User: The target is an AMP-binding enzyme C-terminal domain-containing protein from Dehalobacter.

Target sequence: MSGYAALPDSEILNGRELDGLIVNDKFVSYYQVESALYNYPKVFEAGVIVNSQDGESVILKVYLALEDSFSAKEEREQYCLKVEQYIRNSFSFKMPIRVLIREKLPMTRSGKILRSVLRDY

Starting minibinder: QLPGETNAETYRRHFLELIAYRKQGRVSDADWQAVQQATLEARYAADEPRGYRELLALQDRLIRAAQ

The predicted pose of the binder on its target:
């Protein structure tokens, strides 16, 4: 059985299995999505997770810590919409995407994203 | 790294300093991309102590160059 997925450079270096999601029958790692998010303006930290909403639908939750805060709620909402469009277009995602801004992301002492905490963050 | 600081705490303190220098034009686009890439690599490194050392070394070099 062939078990490989799309392989970013870090997966090759690490030998480590990457978590992710299937889109159009292709594996997209959380690493790939987060890498794209780090290239988006103002993004300081990014972490993503697929989560069930009410146990039935699949949602991509995108958590961002930003370099600056927004002075207006409308400006923040428009930024989140633009991030959603950027990720949807970059990966051809069809599921709902929820972009959530936080002061910081949950990490281990060594700096890894805590996915189990992120799910309900 | 300050005594008692976790890797995450040191990384955040250094990165906030670099953001400030970046806004002052003291960190080139190429260097900024390198530190962001190194951050991702450290987060997914199989050898976390080595990934941490490489990231913090890069941050420190760029902070010193920006001062």
């Amino acid at each position: 059985m062939s078990g490989y997925a799309a392989l970013p450079d870090s997966e090759i270096l690490n030998g480590r299995e990457l978590d992710g999601l299937i889109v159009n029958d292709k594996f997209v790692s959380y690493y790939q999505v987060e890498s794209a998010l780090y290239n988006y303006p103002k993004v300081f930290e990014a972490g993503v997770i697929v989560n069930s909403q009410d146990g039935e639908s699949v949602i991509l939750k995108v958590y961002l810590a930003l370099e600056d805060s927004f002075s207006a709620k409308e400006e923040r909402e428009q930024y989140c919409l633009k991030v959603e469009q950027y990720i949807r277009n970059s990966f051809s995602f069809k599921m709902p995407i929820r972009v959530l801004i936080r002061e910081k992301l949950p990490m281990t002492r060594s700096g890894k994203i805590l996915r189990s905490v992120l799910r309900d963050y | 790294q300050l005594p008692g600081e976790t890797n995450a705490e040191t990384y955040r303190r250094h990165f906030l300093e670099l953001i400030a220098y970046r806004k002052q034009g003291r960190v080139s686009d190429a260097d900024w991309q390198a530190v962001q890439q190194a951050t991702l690599e450290a987060r997914y490194a199989a050898d976390e102590p080595r990934g941490y050392r490489e990231l913090l070394a890069l941050q420190d070099r760029l902070i010193r160059a920006a001062q």

Reply: Every structure and effect on binding described here is computed rather than measured.

User: What does the binder edit A8S do?

Reply: A8 shares a backbone hydrogen bond with target R109. With serine, predicted binding is essentially unchanged. S8 keeps that bond and adds one to the target's T108 backbone, apparently for little gain. The starting design remains the reference.

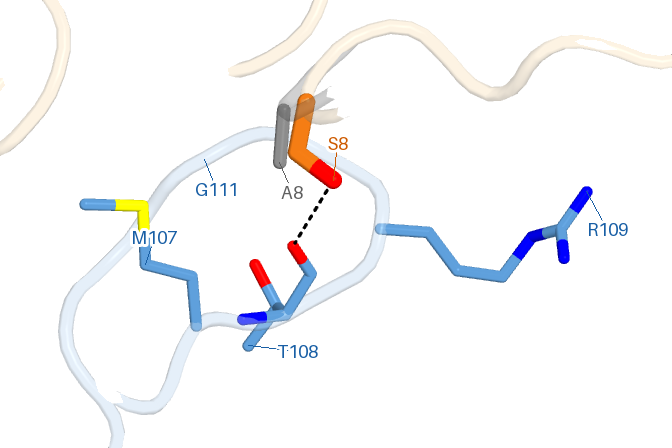
A8S near target M107, T108, R109 and G111, with the old side chain gray, the new one orange and target residues blue. Dashes in these pictures mark polar contacts in a single prediction; only those that persist from model to model count as bonds in the text.

User: And A42Y?

Reply: A42, on helix 2, has no consistent target contact. The edit improves predicted binding and enters the reference. Y42 rests against target S110 and hydrogen-bonds to its backbone, while its own backbone bonds to K112. The ring probably reaches surface that alanine cannot.

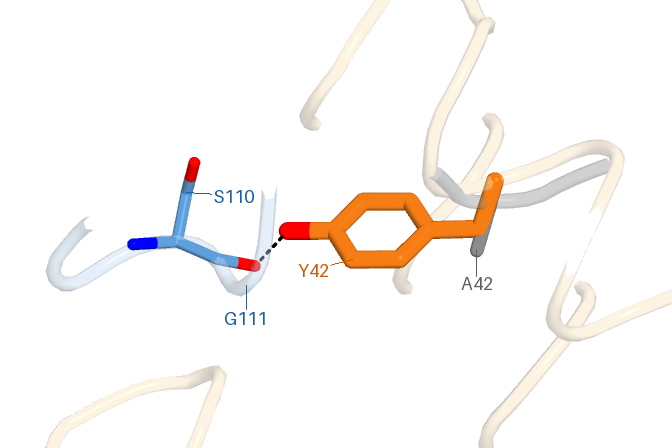
A42Y beside target S110 and G111.

User: What about R43D next door?

Reply: R43 forms a salt bridge with target E45, hydrogen-bonds to Y38 and bonds through its backbone to K112. Aspartate is predicted to destabilize the complex greatly. No reliable pose emerges, but repulsion from E45 is a plausible cause.

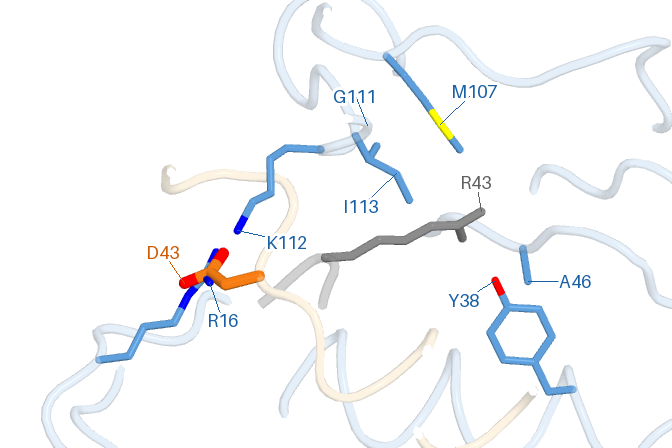
R43D, overlaid on the earlier pose, with target R16, Y38, A46, M107, G111, K112 and I113.

User: How do Y11H and R43H fare together?

Reply: Y11, on helix 1, touches target G111 and bonds to its backbone, while R43 engages Y38, E45 and K112. Predicted binding is reduced. Both histidines hydrogen-bond to target E45, and H43 also contacts M107 and G111. The salt bridges from binder R12 and R43 disappear, which may explain the loss, though neither edit can be blamed alone.

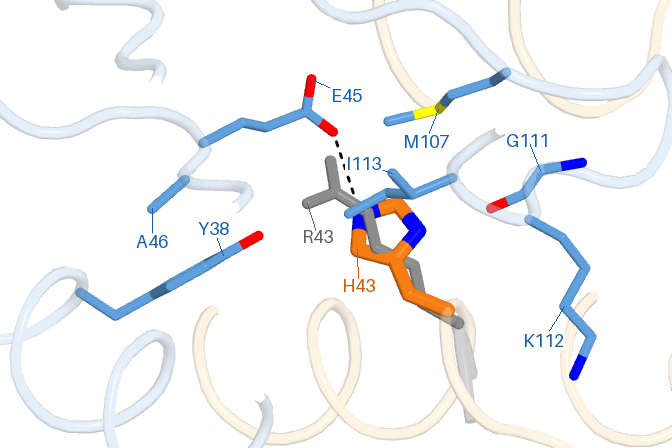
R43H with target Y38, E45, A46, M107, G111, K112 and I113.

User: What happens with L40W?

Reply: L40, on helix 2, nestles against Y31, E34, S35 and Y38 of a target helix. Tryptophan reduces predicted binding. It retains only S35 and Y38, and binder Q37 loses its bond to Y31, suggesting that the bulky ring fits poorly.

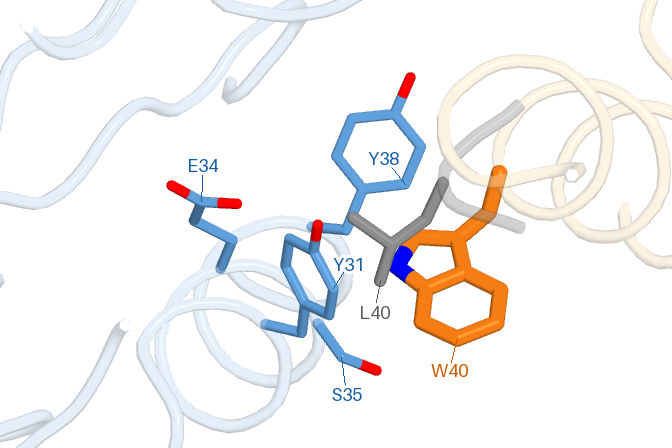
L40W against target Y31, E34, S35 and Y38.

User: And A45Y?

Reply: The backbone of loop residue A45 hydrogen-bonds to target R16 and K112. This edit is predicted to destabilize the complex. Y45 touches target N14, but those bonds vanish, along with binder E48's salt bridge to K112. The larger side chain may displace the loop.

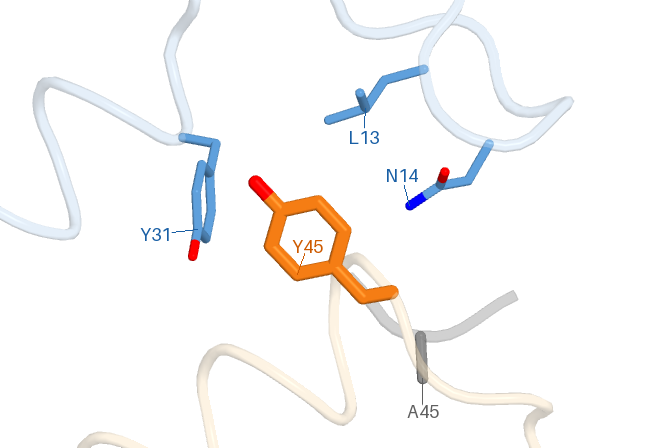
A45Y, with the old binder overlaid on the new pose, near target L13, N14 and Y31.

User: What does R43Y do?

Reply: It replaces the arginine contacting target Y38, E45 and K112. Predicted binding is sharply reduced. The binder cannot be placed with confidence, so crowding by the rigid ring is only a guess.

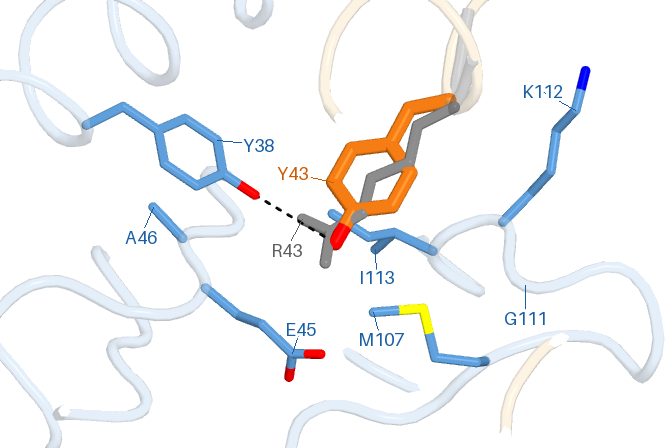
R43Y with target Y38, E45, A46, M107, G111, K112 and I113.

User: And a round combining L16R with R43Q?

Reply: L16, on helix 1, lies against target F44, and R43 still holds Y38, E45 and K112. The pair is predicted to stabilize the complex, and both join the reference. Binder R16 keeps the F44 contact, while Q43 touches target I113 and hydrogen-bonds to the G111 and I113 backbones. Those bonds may offset the lost salt bridge, but this round cannot separate the edits.

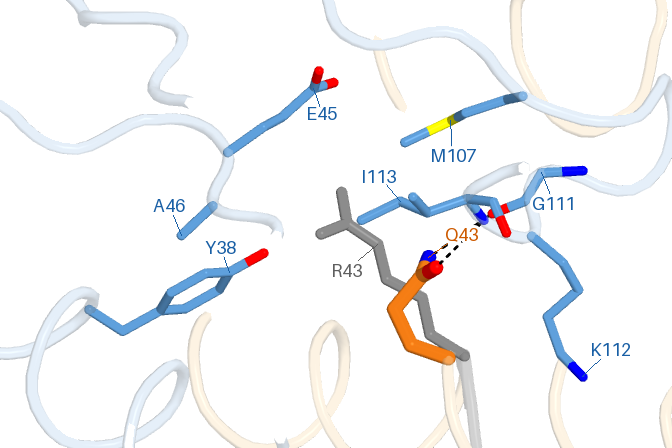
R43Q with target Y38, E45, A46, M107, G111, K112 and I113.

User: What about R16E in the binder?

Reply: That arginine leans on target F44. Reversing its charge reduces predicted binding. E16 finds no lasting contact, perhaps because it is shorter and is repelled by nearby target E67 and E103.

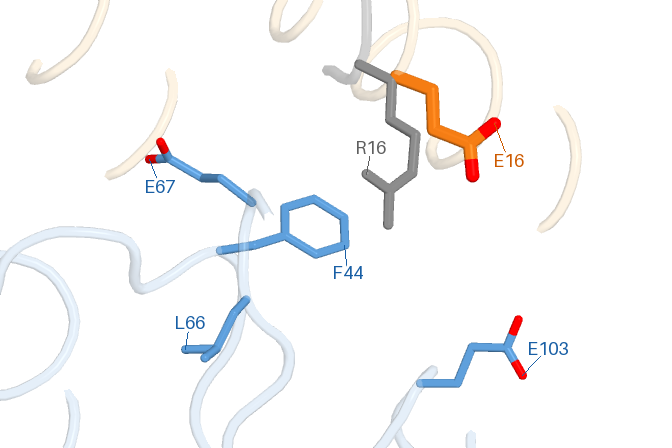
R16E near target F44, L66, E67 and E103.

User: And R16L?

Reply: This returns the arginine on target F44 to leucine, keeping binder Q43. Predicted binding is reduced, so arginine itself contributes. L16 still touches F44, but binder N7 and R12 lose bonds to the target backbone. Positive charge may suit the acidic surroundings.

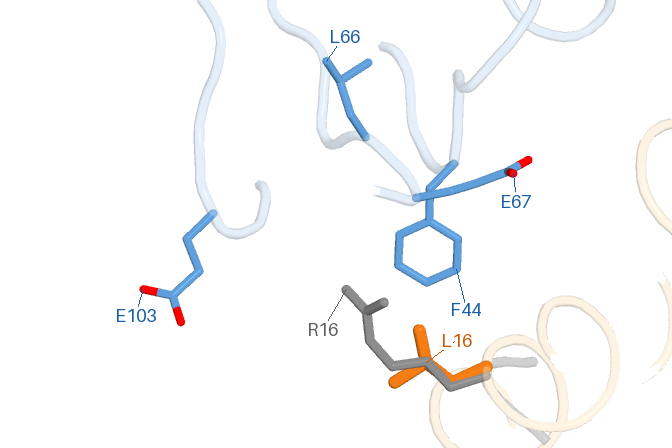
R16L near target F44, L66, E67 and E103.

User: How does the binder take A46F?

Reply: Its loop residue A46 touches target R16. Predicted binding stays about level, so the reference keeps alanine. F46 touches target N14 instead, apparently an even trade.

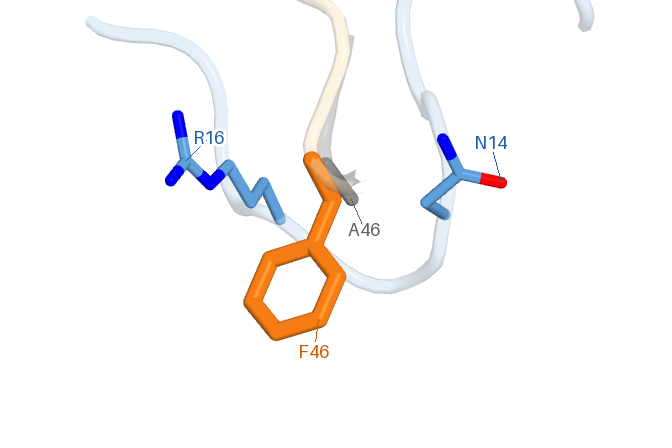
A46F beside target N14 and R16.

User: What does F15G do?

Reply: F15, on helix 1, sits against target F44. Predicted binding is greatly improved, and this becomes the reference. G15 only grazes F44, but binder Y11 now meets that ring, binder A8 reaches M107, and binder R16 bonds to the target's L66 backbone. Although glycine usually weakens helices, removing the bulk probably lets the neighbors settle closer.

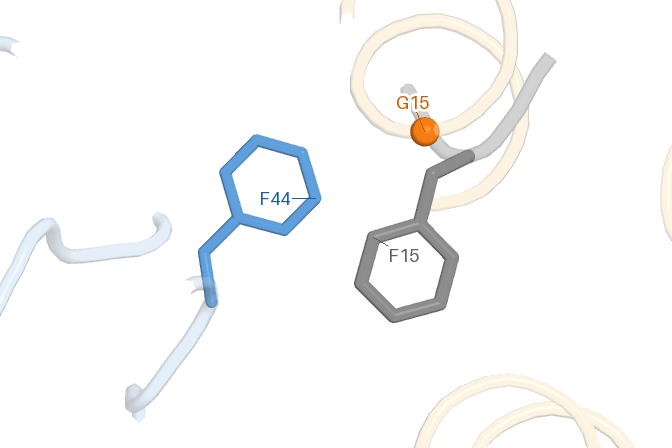
F15G beside target F44.

User: And Q43Y?

Reply: Q43 bonds to the target's G111 and I113 backbones and touches K112 and I113. Tyrosine is predicted to destabilize the complex severely. Y43 hydrogen-bonds to target Y38 and touches M107 and I113, but the backbone bonds go, and binder Y11 leaves F44. A slim polar side chain seems to fit better.

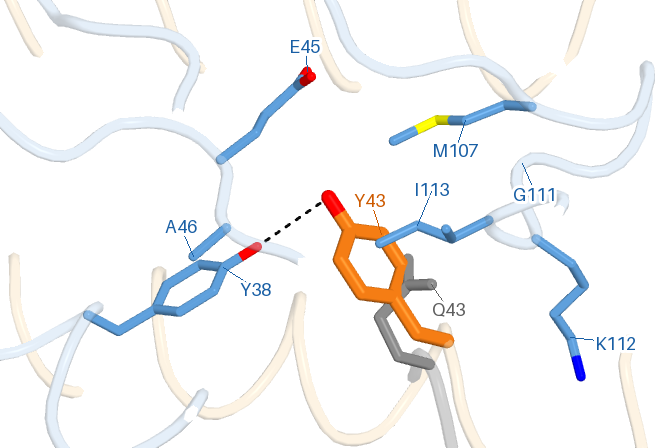
Q43Y with target Y38, E45, A46, M107, G111, K112 and I113.

User: What about R16K?

Reply: Binder R16 now touches target F44 and bonds to the L66 and E67 backbones. Lysine leaves predicted binding roughly unchanged, and arginine stays. K16 lacks those bonds and merely brushes F44, suggesting that charge matters more than the exact contacts.

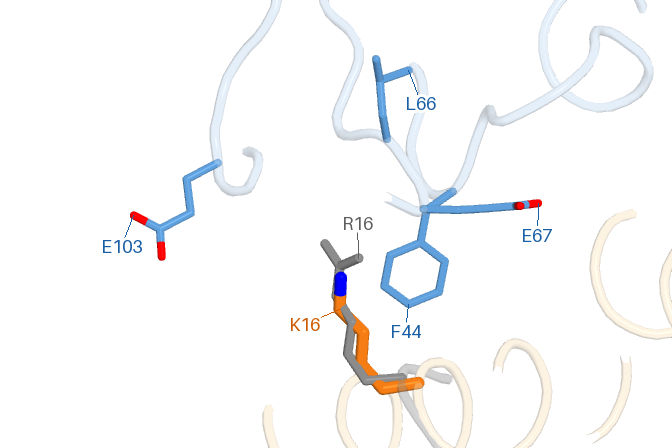
R16K near target F44, L66, E67 and E103.

User: And N7Y?

Reply: N7, early in helix 1, touches target S110 and shares a backbone hydrogen bond with R109. There is no appreciable change in predicted binding, so the reference stands. Y7 preserves both contacts, which seem to depend little on the side chain.

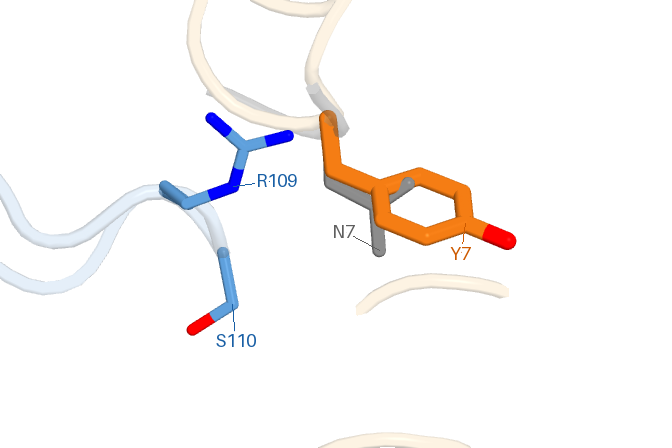
N7Y beside target R109 and S110.

User: What happens with L40G?

Reply: L40 lies against target Y31, S35 and Y38. Glycine is predicted to destabilize the complex. It scarcely reaches the tyrosines, and binder E41 loses its bond to Y31. Lost hydrophobic contact and a more flexible helix are likely causes.

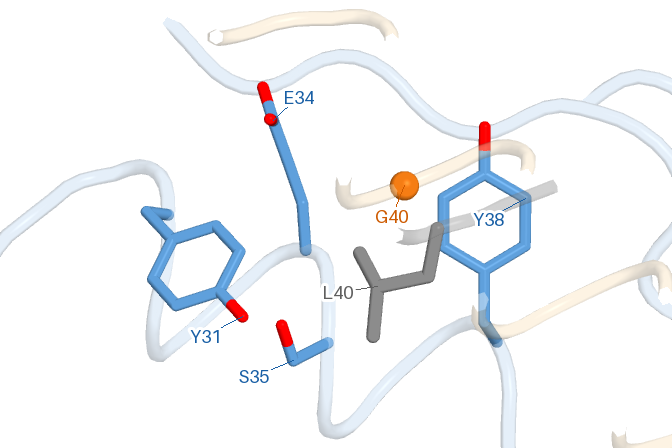
L40G with target Y31, E34, S35 and Y38.

User: How about T39R?

Reply: T39, on helix 2, touches target Y38. Predicted binding is about the same, so threonine stays. R39 meets target F44 and forms a salt bridge with E45, but binder A8 and Y11 lose their respective contacts with M107 and F44, possibly cancelling the gain.

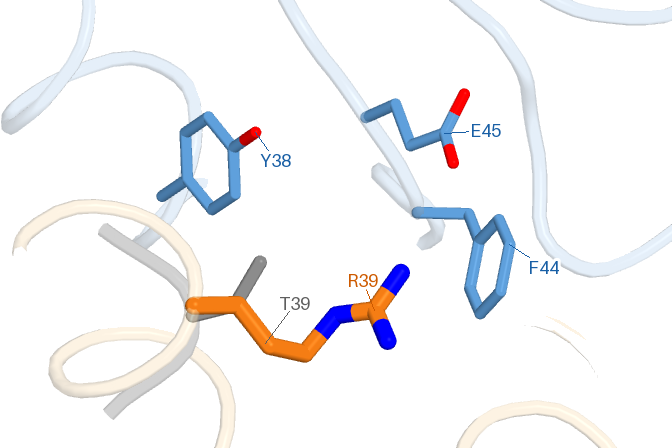
T39R near target Y38, F44 and E45.

User: And R12I with L40N?

Reply: R12, on helix 1, forms a salt bridge with target E45, touches K104 and M107, and bonds to the L105 backbone. L40 contacts target Y31, S35 and Y38. Together the edits greatly reduce predicted binding. I12 touches F44 and M107, while N40 bonds to S35 and keeps Y38 but loses Y31. The missing salt bridge and leucine may both matter, in unknown shares.

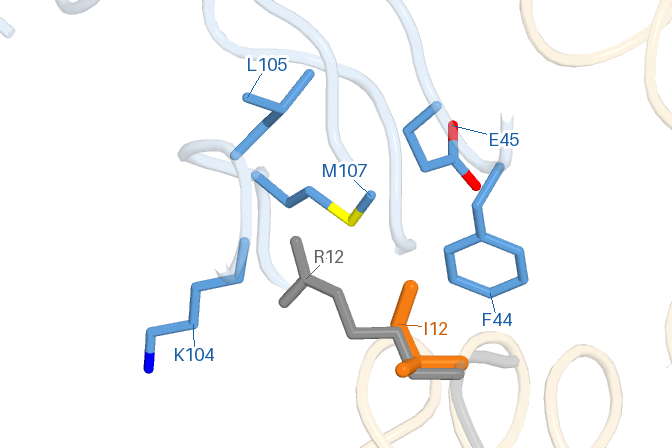
R12I with target F44, E45, K104, L105 and M107.

User: Which design is best overall?

Reply: The reference carrying F15G, L16R, A42Y and R43Q, whose predicted binding is greatly improved over the start: QLPGETNAETYRRHGRELIAYRKQGRVSDADWQAVQQATLEYQYAADEPRGYRELLALQDRLIRAAQ

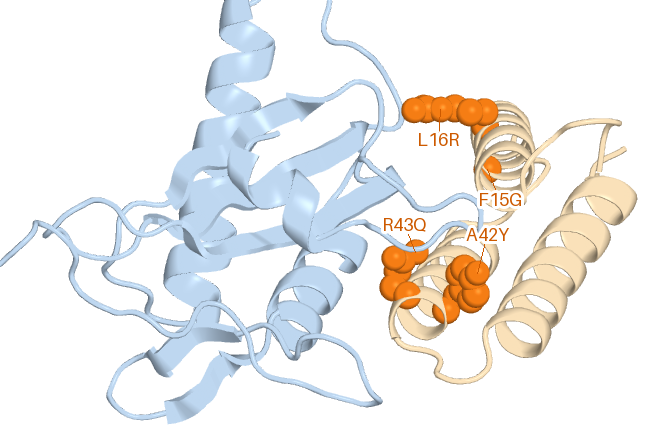
The final complex, with the target pale blue, the binder pale orange and side chains differing from the start as orange spheres.

User: What does this target want from a binder?

Reply: On helix 1, the predictions favor glycine over phenylalanine at 15, apparently making room around target F44, and a positive residue at 16. Binder R12 pairs with target E45, though its contribution is never isolated.

On helix 2, they favor leucine at 40 against target Y31 and Y38, tyrosine at 42 against S110, and glutamine at 43, alongside binder R16, to bond with the target's G111 and I113 backbones.

They disfavor glutamate or leucine at 16, tryptophan or glycine at 40, tyrosine at 45, and especially aspartate or tyrosine at 43. Binder positions 7, 8, 39 and 46 tolerate the edits tried, without predicted benefit.